# Substitutions in a nanobody against a Burkholderiales cupin domain protein

Target, a cupin domain protein from Burkholderiales: MTPEYKIQFEQMEWVEVGDGMRFKRFQQDELQLRLVEWDKAMVHPNWCLKGHIGYMVEGEVEIDIAGKVFNYKKGDVFVLPDGEAHKHRPKVLTEKAQFFAVEKVS

Starting nanobody, numbered sequentially along the chain: QVQLVESGGGLVQPGGSLRLSCVASGFTLSGDFVNWFRQAPGKEREFVAGVDMELGDKYYADSVKGRFTVSRDDAKNTVYLQMNSLKPEDTGVYYCKRIRLGTKDALWGQGTQVTVSS

Folding the sequences together gives this model.
């Protein structure tokens, strides 16, 4: 399969999933690329065990990682491996926060 | 012509169950996101549940977690919403919406009425 070298999120519809979250998603092979937007209505979700590598595009969030809290703002990168040892929960600190993420799909 | 058609709505007592169907015609649902939304009279349309038809990931609004289950039958080109333990607050018109992954191509169904009352 010929890969896509240029992905245009502006040519995609938002997938609304409620609870202050929406995203745009593109999958190529074993990876997915997401542009994710949270607003302040997003409440603390259950712990997430799925790994993410993400870049903060806008806004500011806290991420509780297995009991230790880290702050992320525009320009910061979060690196979260798969698994219980790296379980995490976000909290949005600004009216909106947006990040780009790369994730394994398998 | 492409379309989504919802069915399975009706009048049911609190605590009852219904199963909604969203059937696609003129295209195959693979490669799509399929979401259920609902709209009560005088209120904005709200997200209920959804499924990524490629990855199988499922999403639920907090208000319906544990009570509603989304499922699919690819042979029938259909997505279902099983609604259990129904409450009066679940009353509204239920719509399915599909978004073709990686595009601006979005399609809404016409909706099916669900009424929960004694």
């Amino acid at each position: 399969m010929t890969p896509e070298y240029k992905i245009q999120f502006e040519q995609m519809e938002w997938v609304e999933v409620g609870d202050g979250m929406r995203f745009k998603r593109f999958q190529q092979d074993e990876l997915q690329l997401r542009l994710v937007e949270w607003d302040k209505a997003m409440v603390h979700p259950n712990w997430c065990l799925k790994g993410h590598i993400g870049y903060m595009v806008e806004g500011e969030v806290e991420i509780d990682i297995a009991g230790k809290v880290f702050n992320y703002k525009k320009g910061d990168v979060f690196v979260l491996p798969d698994g219980e040892a790296h379980k995490h929960r976000p909290k949005v600190l600004t009216e909106k926060a947006q990040f780009f993420a790369v994730e394994k799909v398998s | 012509q492409v379309q989504l058609v919802e069915s399975g709505g009706g009048l049911v007592q609190p605590g009852g169950s219904l199963r909604l169907s969203c059937v696609a015609s003129g295209f195959t649902l693979s490669g799509d996101f399929v979401n259920w939304f609902r709209q009560a009279p005088g209120k904005e349309r709200e997200f209920v549940a959804g499924v990524d038809m490629e990855l199988g990931d499922k999403y639920y609004a907090d208000s319906v977690k544990g009570r509603f289950t989304v499922s699919r039958d690819d042979a029938k080109n259909t997505v279902y919403l099983q609604m259990n333990s129904l409450k009066p607050e679940d009353t509204g018109v239920y719509y399915c919406k599909r978004i073709r992954l990686g595009t601006k191509d979005a399609l809404w169904g016409q909706g099916t009425q669900v009424t929960v009352s004694s």

All structures and effects of sequence changes described here were inferred by computation, and none was measured.

## Trial 1: E54Q

In the starting design, the first baseline, CDR2 residue E54 formed a salt bridge with target R25. Under E54Q, the predicted interface became stronger, and the variant became the baseline. Q54 still reached R25, now through a hydrogen bond. Binder D52 already paired with that arginine, so a neutral partner may have suited it better than a second carboxylate.

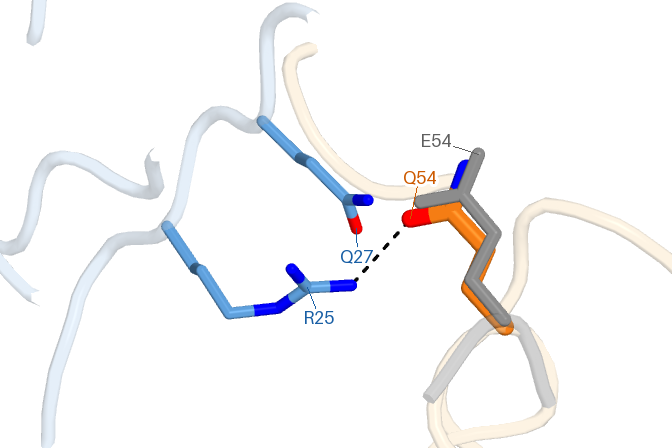
E54Q beside target R25 and Q27, with the old side chain gray, the new one orange and target residues blue. These views use one predicted model apiece and draw its polar contacts as dashes; the text goes by what most predictions agree on, which may be fewer bonds.

## Trial 2: L55I/I99V

L55 in CDR2 lay against target R25 and V105, and I99 in CDR3 against target E13 and V15. L55I/I99V was predicted to enhance affinity, and both substitutions were carried forward. The new side chains kept the same partners. A subtle improvement in fit is possible, but the contacts did not show which substitution mattered.

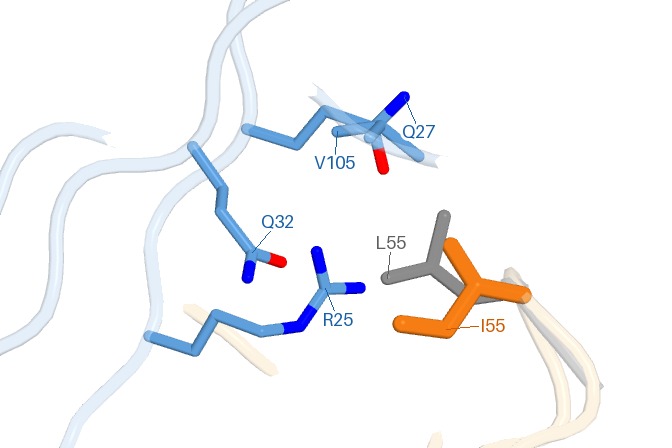
L55I with target R25, Q27, Q32 and V105.

## Trial 3: Y59V

The ring of CDR2 residue Y59 rested on target V17 and F23. When Y59V was modeled, the complex was severely destabilized, and the baseline stood. No reliable binding mode emerged. Valine is hydrophobic but was probably too short to cover both residues.

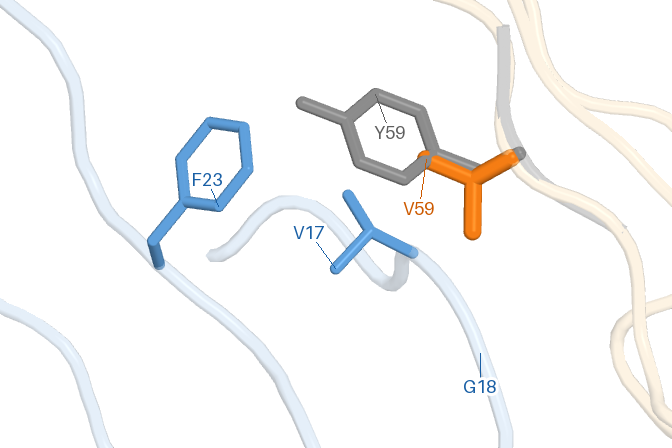
Y59V overlaid on the baseline pose, with target V17, G18 and F23.

## Trial 4: Y59R

Here arginine replaced the same tyrosine over target V17 and F23. Swapping in Y59R left a much weaker predicted binder, and it was dropped. Again the nanobody could not be placed with confidence. Length alone was evidently insufficient: a flexible, charged chain likely suited this nonpolar patch less well than a flat ring.

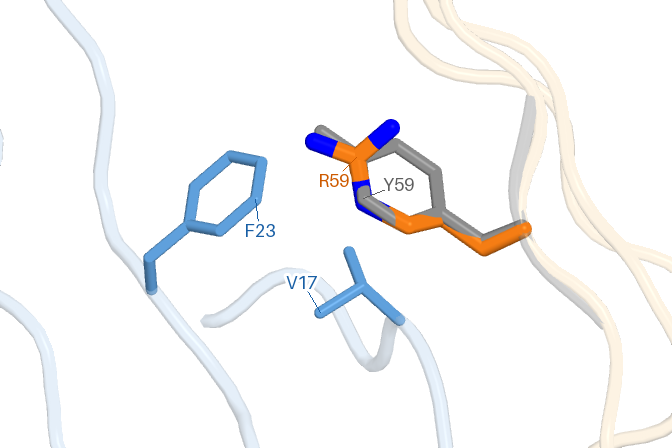
Y59R overlaid on the baseline pose, with target V17 and F23.

## Trial 5: K97D

K97, at the base of CDR3, had no consistent contact with the target. Relative to the baseline, K97D made the nanobody a far poorer binder in the prediction, and lysine stayed. The pose became uncertain, which no lost contact explained. The charge reversal may have been unfavorable near the acidic target E13 and E16, or may have disturbed the loop.

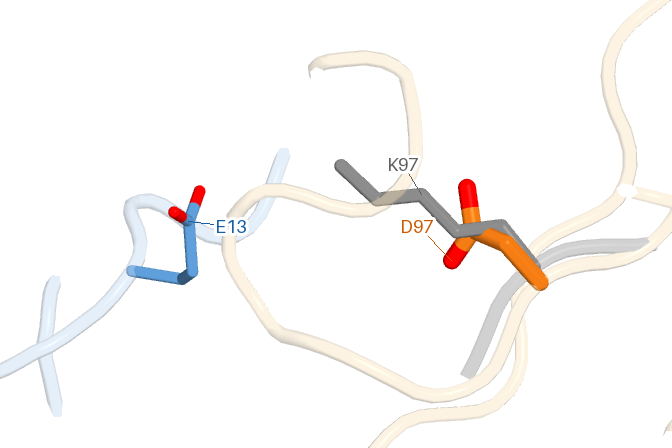
K97D overlaid on the baseline pose, with target E13.

## Trial 6: G102D

G102 in CDR3 only grazed target Q11, M12 and R25. Under G102D, the computed interface became much weaker, and glycine was retained. There was no dependable model to inspect. Glycine needs little room and allows backbone angles that other residues resist, and either property could have mattered here.

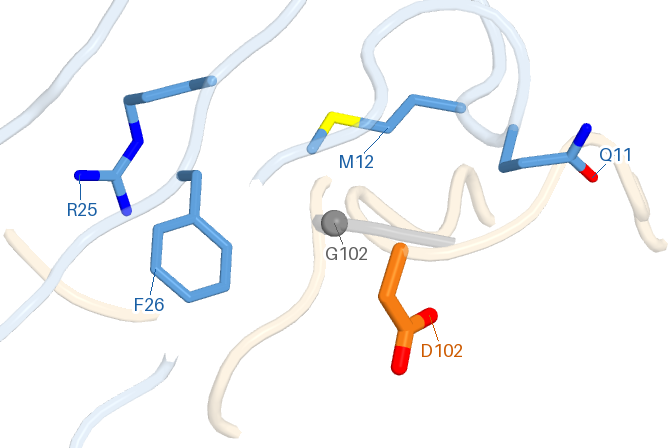
G102D overlaid on the baseline pose, with target Q11, M12, R25 and F26.

## Trial 7: N35S

N35 in CDR1 made a hydrogen bond to the backbone of target E16. N35S was predicted to raise affinity and joined the baseline. S35 had no persistent target contact, but binder F33 gained contact with target F23, and framework D62 with target D19. The smaller side chain may have let the surfaces settle together, outweighing the lost bond.

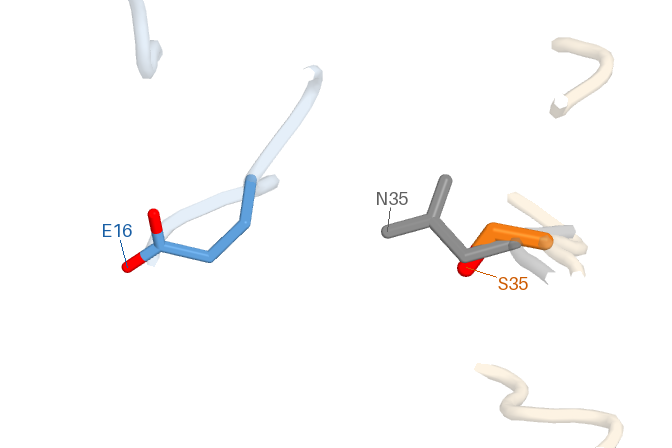
N35S with target E16.

## Trial 8: F33Q

F33 in CDR1 now covered target V15, V17 and F23. Modeling F33Q destabilized the complex greatly, so it was set aside. Q33 touched only V15. A polar amide was presumably a poor replacement for a ring spanning three hydrophobic side chains.

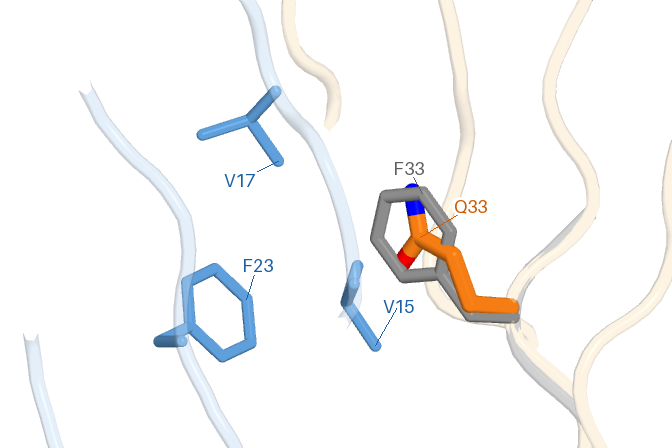
F33Q with target V15, V17 and F23.

## Trial 9: Q54W

Q54 in CDR2 was hydrogen-bonded to target R25. Swapping in Q54W gave a weaker predicted binder, and glutamine stayed. The tryptophan leaned on target Q27 and lost the bond to R25. Both glutamate and glutamine could offer the arginine an acceptor oxygen, and the added bulk apparently did not make up for lacking one.

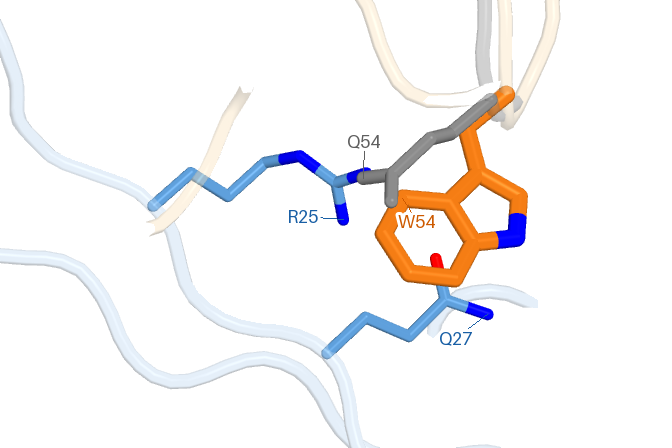
Q54W with target R25 and Q27.

## Trial 10: L101W

L101 in CDR3 made only glancing contact with target V15 and R25. L101W made the nanobody a better predicted binder than the baseline and was carried forward. W101 sat against target V15, F23 and R25, while binder F33 gave up its contact with F23. The indole probably filled space that leucine had left open, and its broad face would suit both a phenyl ring and an arginine.

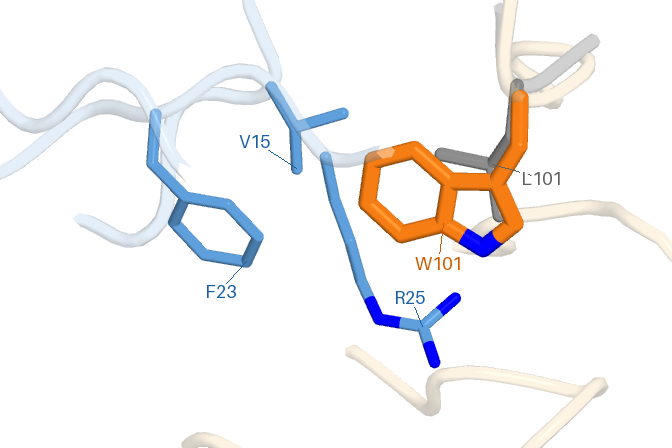
L101W with target V15, F23 and R25.

## Trial 11: K104L

K104 in CDR3 formed a backbone-to-backbone hydrogen bond with target Q11 and lay along Q11 and M12. Under K104L, the modeled interface weakened, and lysine was kept. Leucine preserved all those contacts, so they did not explain the loss. The positive charge may have helped near target E10 and E13, although no salt bridge was seen.

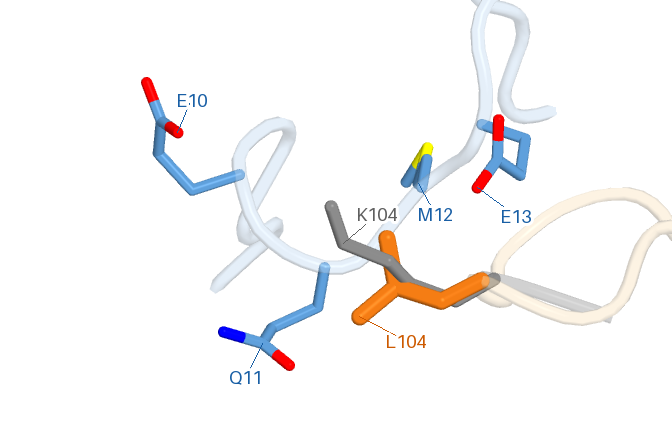
K104L with target E10, Q11, M12 and E13.

## Trial 12: F33L/K104T

F33 at this point touched target V15 and V17, while K104 ran alongside target Q11 and M12. F33L/K104T was predicted to lower affinity sharply, and neither substitution was adopted. No trustworthy pose was found. The pair removed both an aromatic ring and a positive charge, and this trial could not separate their effects.

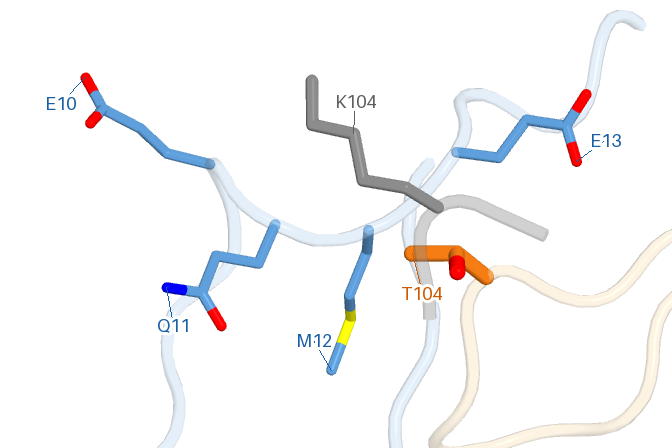
K104T, one substitution of the pair, with target E10, Q11, M12 and E13.

## Trial 13: T103K

The backbone of CDR3 residue T103 was hydrogen-bonded to that of target E13. When T103K was modeled, the complex was strongly destabilized, and the baseline held. The bond survived, and binder A106 even gained contact with E13, so the contacts gave no explanation. Threonine's β-branched side chain may have favored the extended conformation that such backbone pairing needs.

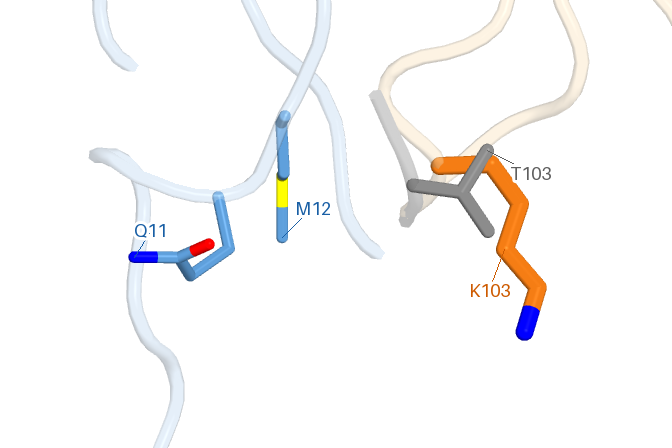
T103K with target Q11 and M12.

## Trial 14: Y59V

Y59V was tried again, now with S35 and W101 present and Y59 still on target V17 and F23. The swap again left a far weaker predicted binder and was discarded. This time the contacts could be read: V59 reached V17 but not F23, and framework F47 lost contact with target E16. That supported the idea that valine was too small for the patch.

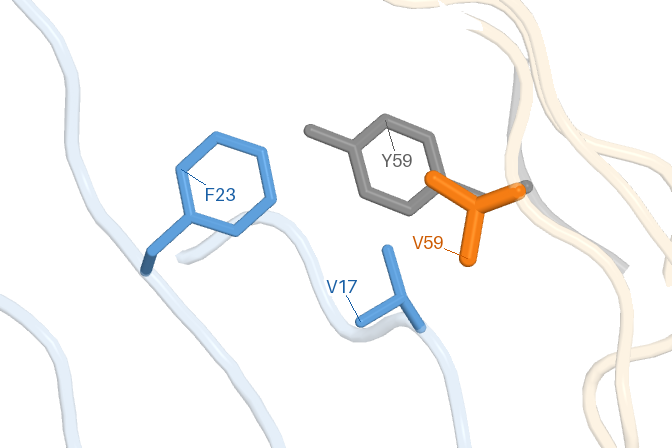
Y59V with target V17 and F23.

## Trial 15: F33L

F33L was now made alone, replacing the ring on target V15 and V17. Against the baseline, it gave a much poorer predicted binder and was not kept. L33 held only V15, and a new hydrogen bond from binder K104 to the backbone of target E10 did not compensate. Leucine lost V17 just as glutamine had, suggesting that ring shape and reach mattered beyond hydrophobicity. This substitution could by itself have accounted for the large loss in trial 12.

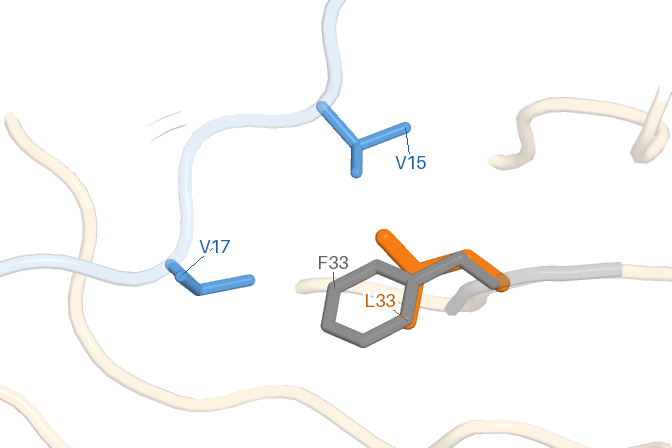
F33L with target V15 and V17.

## Trial 16: I55L/W101L

This pair restored two starting residues, replacing I55 on target R25 and V105, and W101 on target V15, F23 and R25. Under I55L/W101L, the predicted interface became weaker, and the baseline was unchanged. L55 kept the same partners, whereas L101 lost F23 and merely brushed V15 and R25. Given trial 10, losing tryptophan was the likelier cause, though I55L was never tested alone.

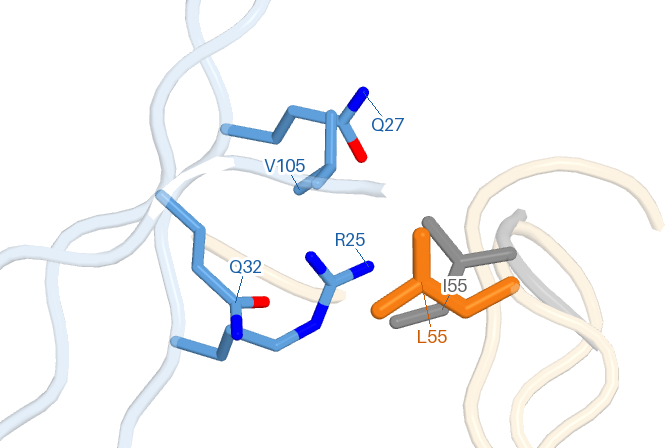
I55L with target R25, Q27, Q32 and V105.

## Trial 17: F33Y

F33Y added a hydroxyl to the ring lying on target V15 and V17. The variant was predicted to leave affinity about the same, and phenylalanine remained. Y33 kept both valine contacts and added a hydrogen bond to the backbone of target E16, while binder D62 lost its packing against target D19. The ring seemed to be what counted, with the extra bond bringing no net gain.

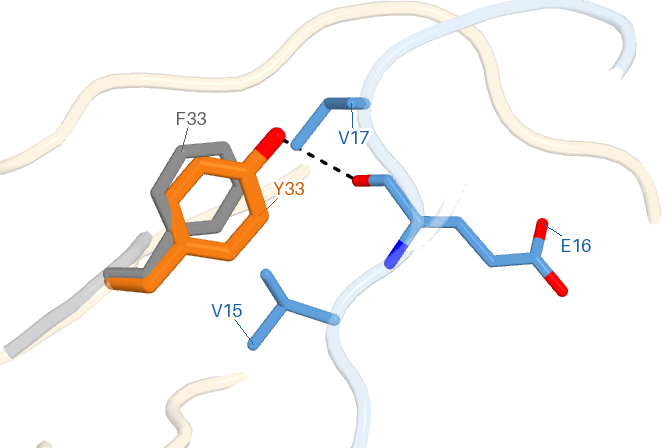
F33Y with target V15, E16 and V17.

## Trial 18: T103L

Leucine replaced T103, whose backbone paired with target E13. In the model, T103L destabilized the complex substantially, and threonine was retained. As with lysine, the backbone bond persisted and binder A106 gained contact with E13. Similar losses from a charged and a nonpolar residue suggested that threonine's compact shape, branching or hydroxyl mattered, though the contacts could not say which.

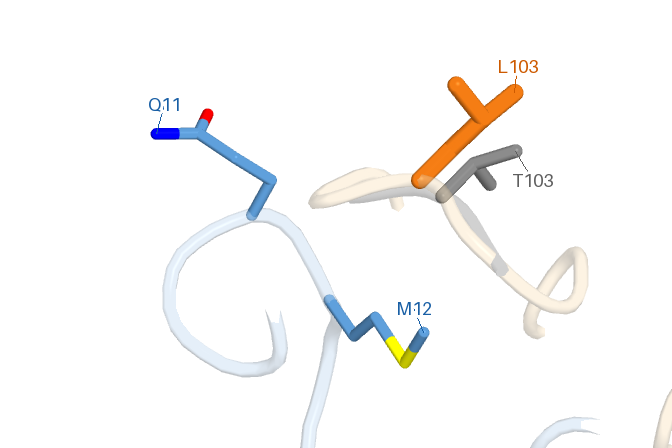
T103L with target Q11 and M12.

## The resulting design

The best design overall was N35S/E54Q/L55I/I99V/L101W, reached in trial 10. It had a confidently modeled interface and was predicted to bind far better than the starting nanobody.

Its sequence: QVQLVESGGGLVQPGGSLRLSCVASGFTLSGDFVSWFRQAPGKEREFVAGVDMQIGDKYYADSVKGRFTVSRDDAKNTVYLQMNSLKPEDTGVYYCKRVRWGTKDALWGQGTQVTVSS

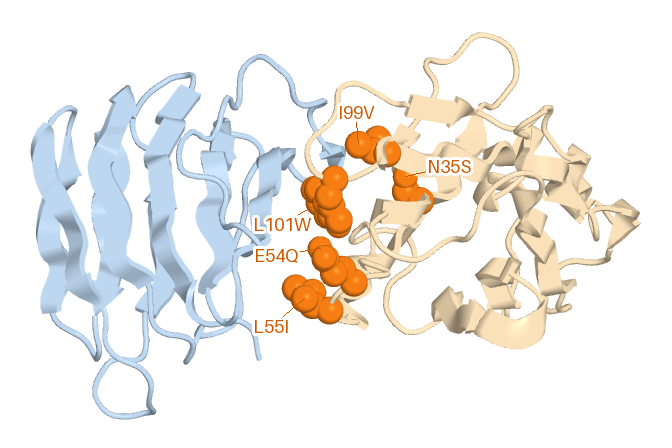
The whole final complex, with the target pale blue, the binder pale orange and side chains that differ from the start as orange spheres.

## What the predictions favored for this target

The predictions favored aromatic cover over target V15, V17 and F23: phenylalanine or tyrosine at binder position 33, tyrosine at 59 and tryptophan at 101. Framework F47, never varied, lay alongside on target E16, V17 and G18. Nearby, serine did better at 35 than asparagine, despite giving up a hydrogen bond.

Around target R25, the preferred arrangement was a salt bridge from D52, also never varied, and a neutral hydrogen bond from Q54. The aliphatic residues I55 and V99 helped as a pair. In CDR3, T103 and K104 paired with the backbone of target E13 and Q11, yet their side chains mattered too, with threonine and lysine the best of those tried.

The models argued against non-aromatic replacements at 33 and 59, tryptophan at 54, aspartate in place of K97 or G102, longer side chains at 103 and leucine at 104.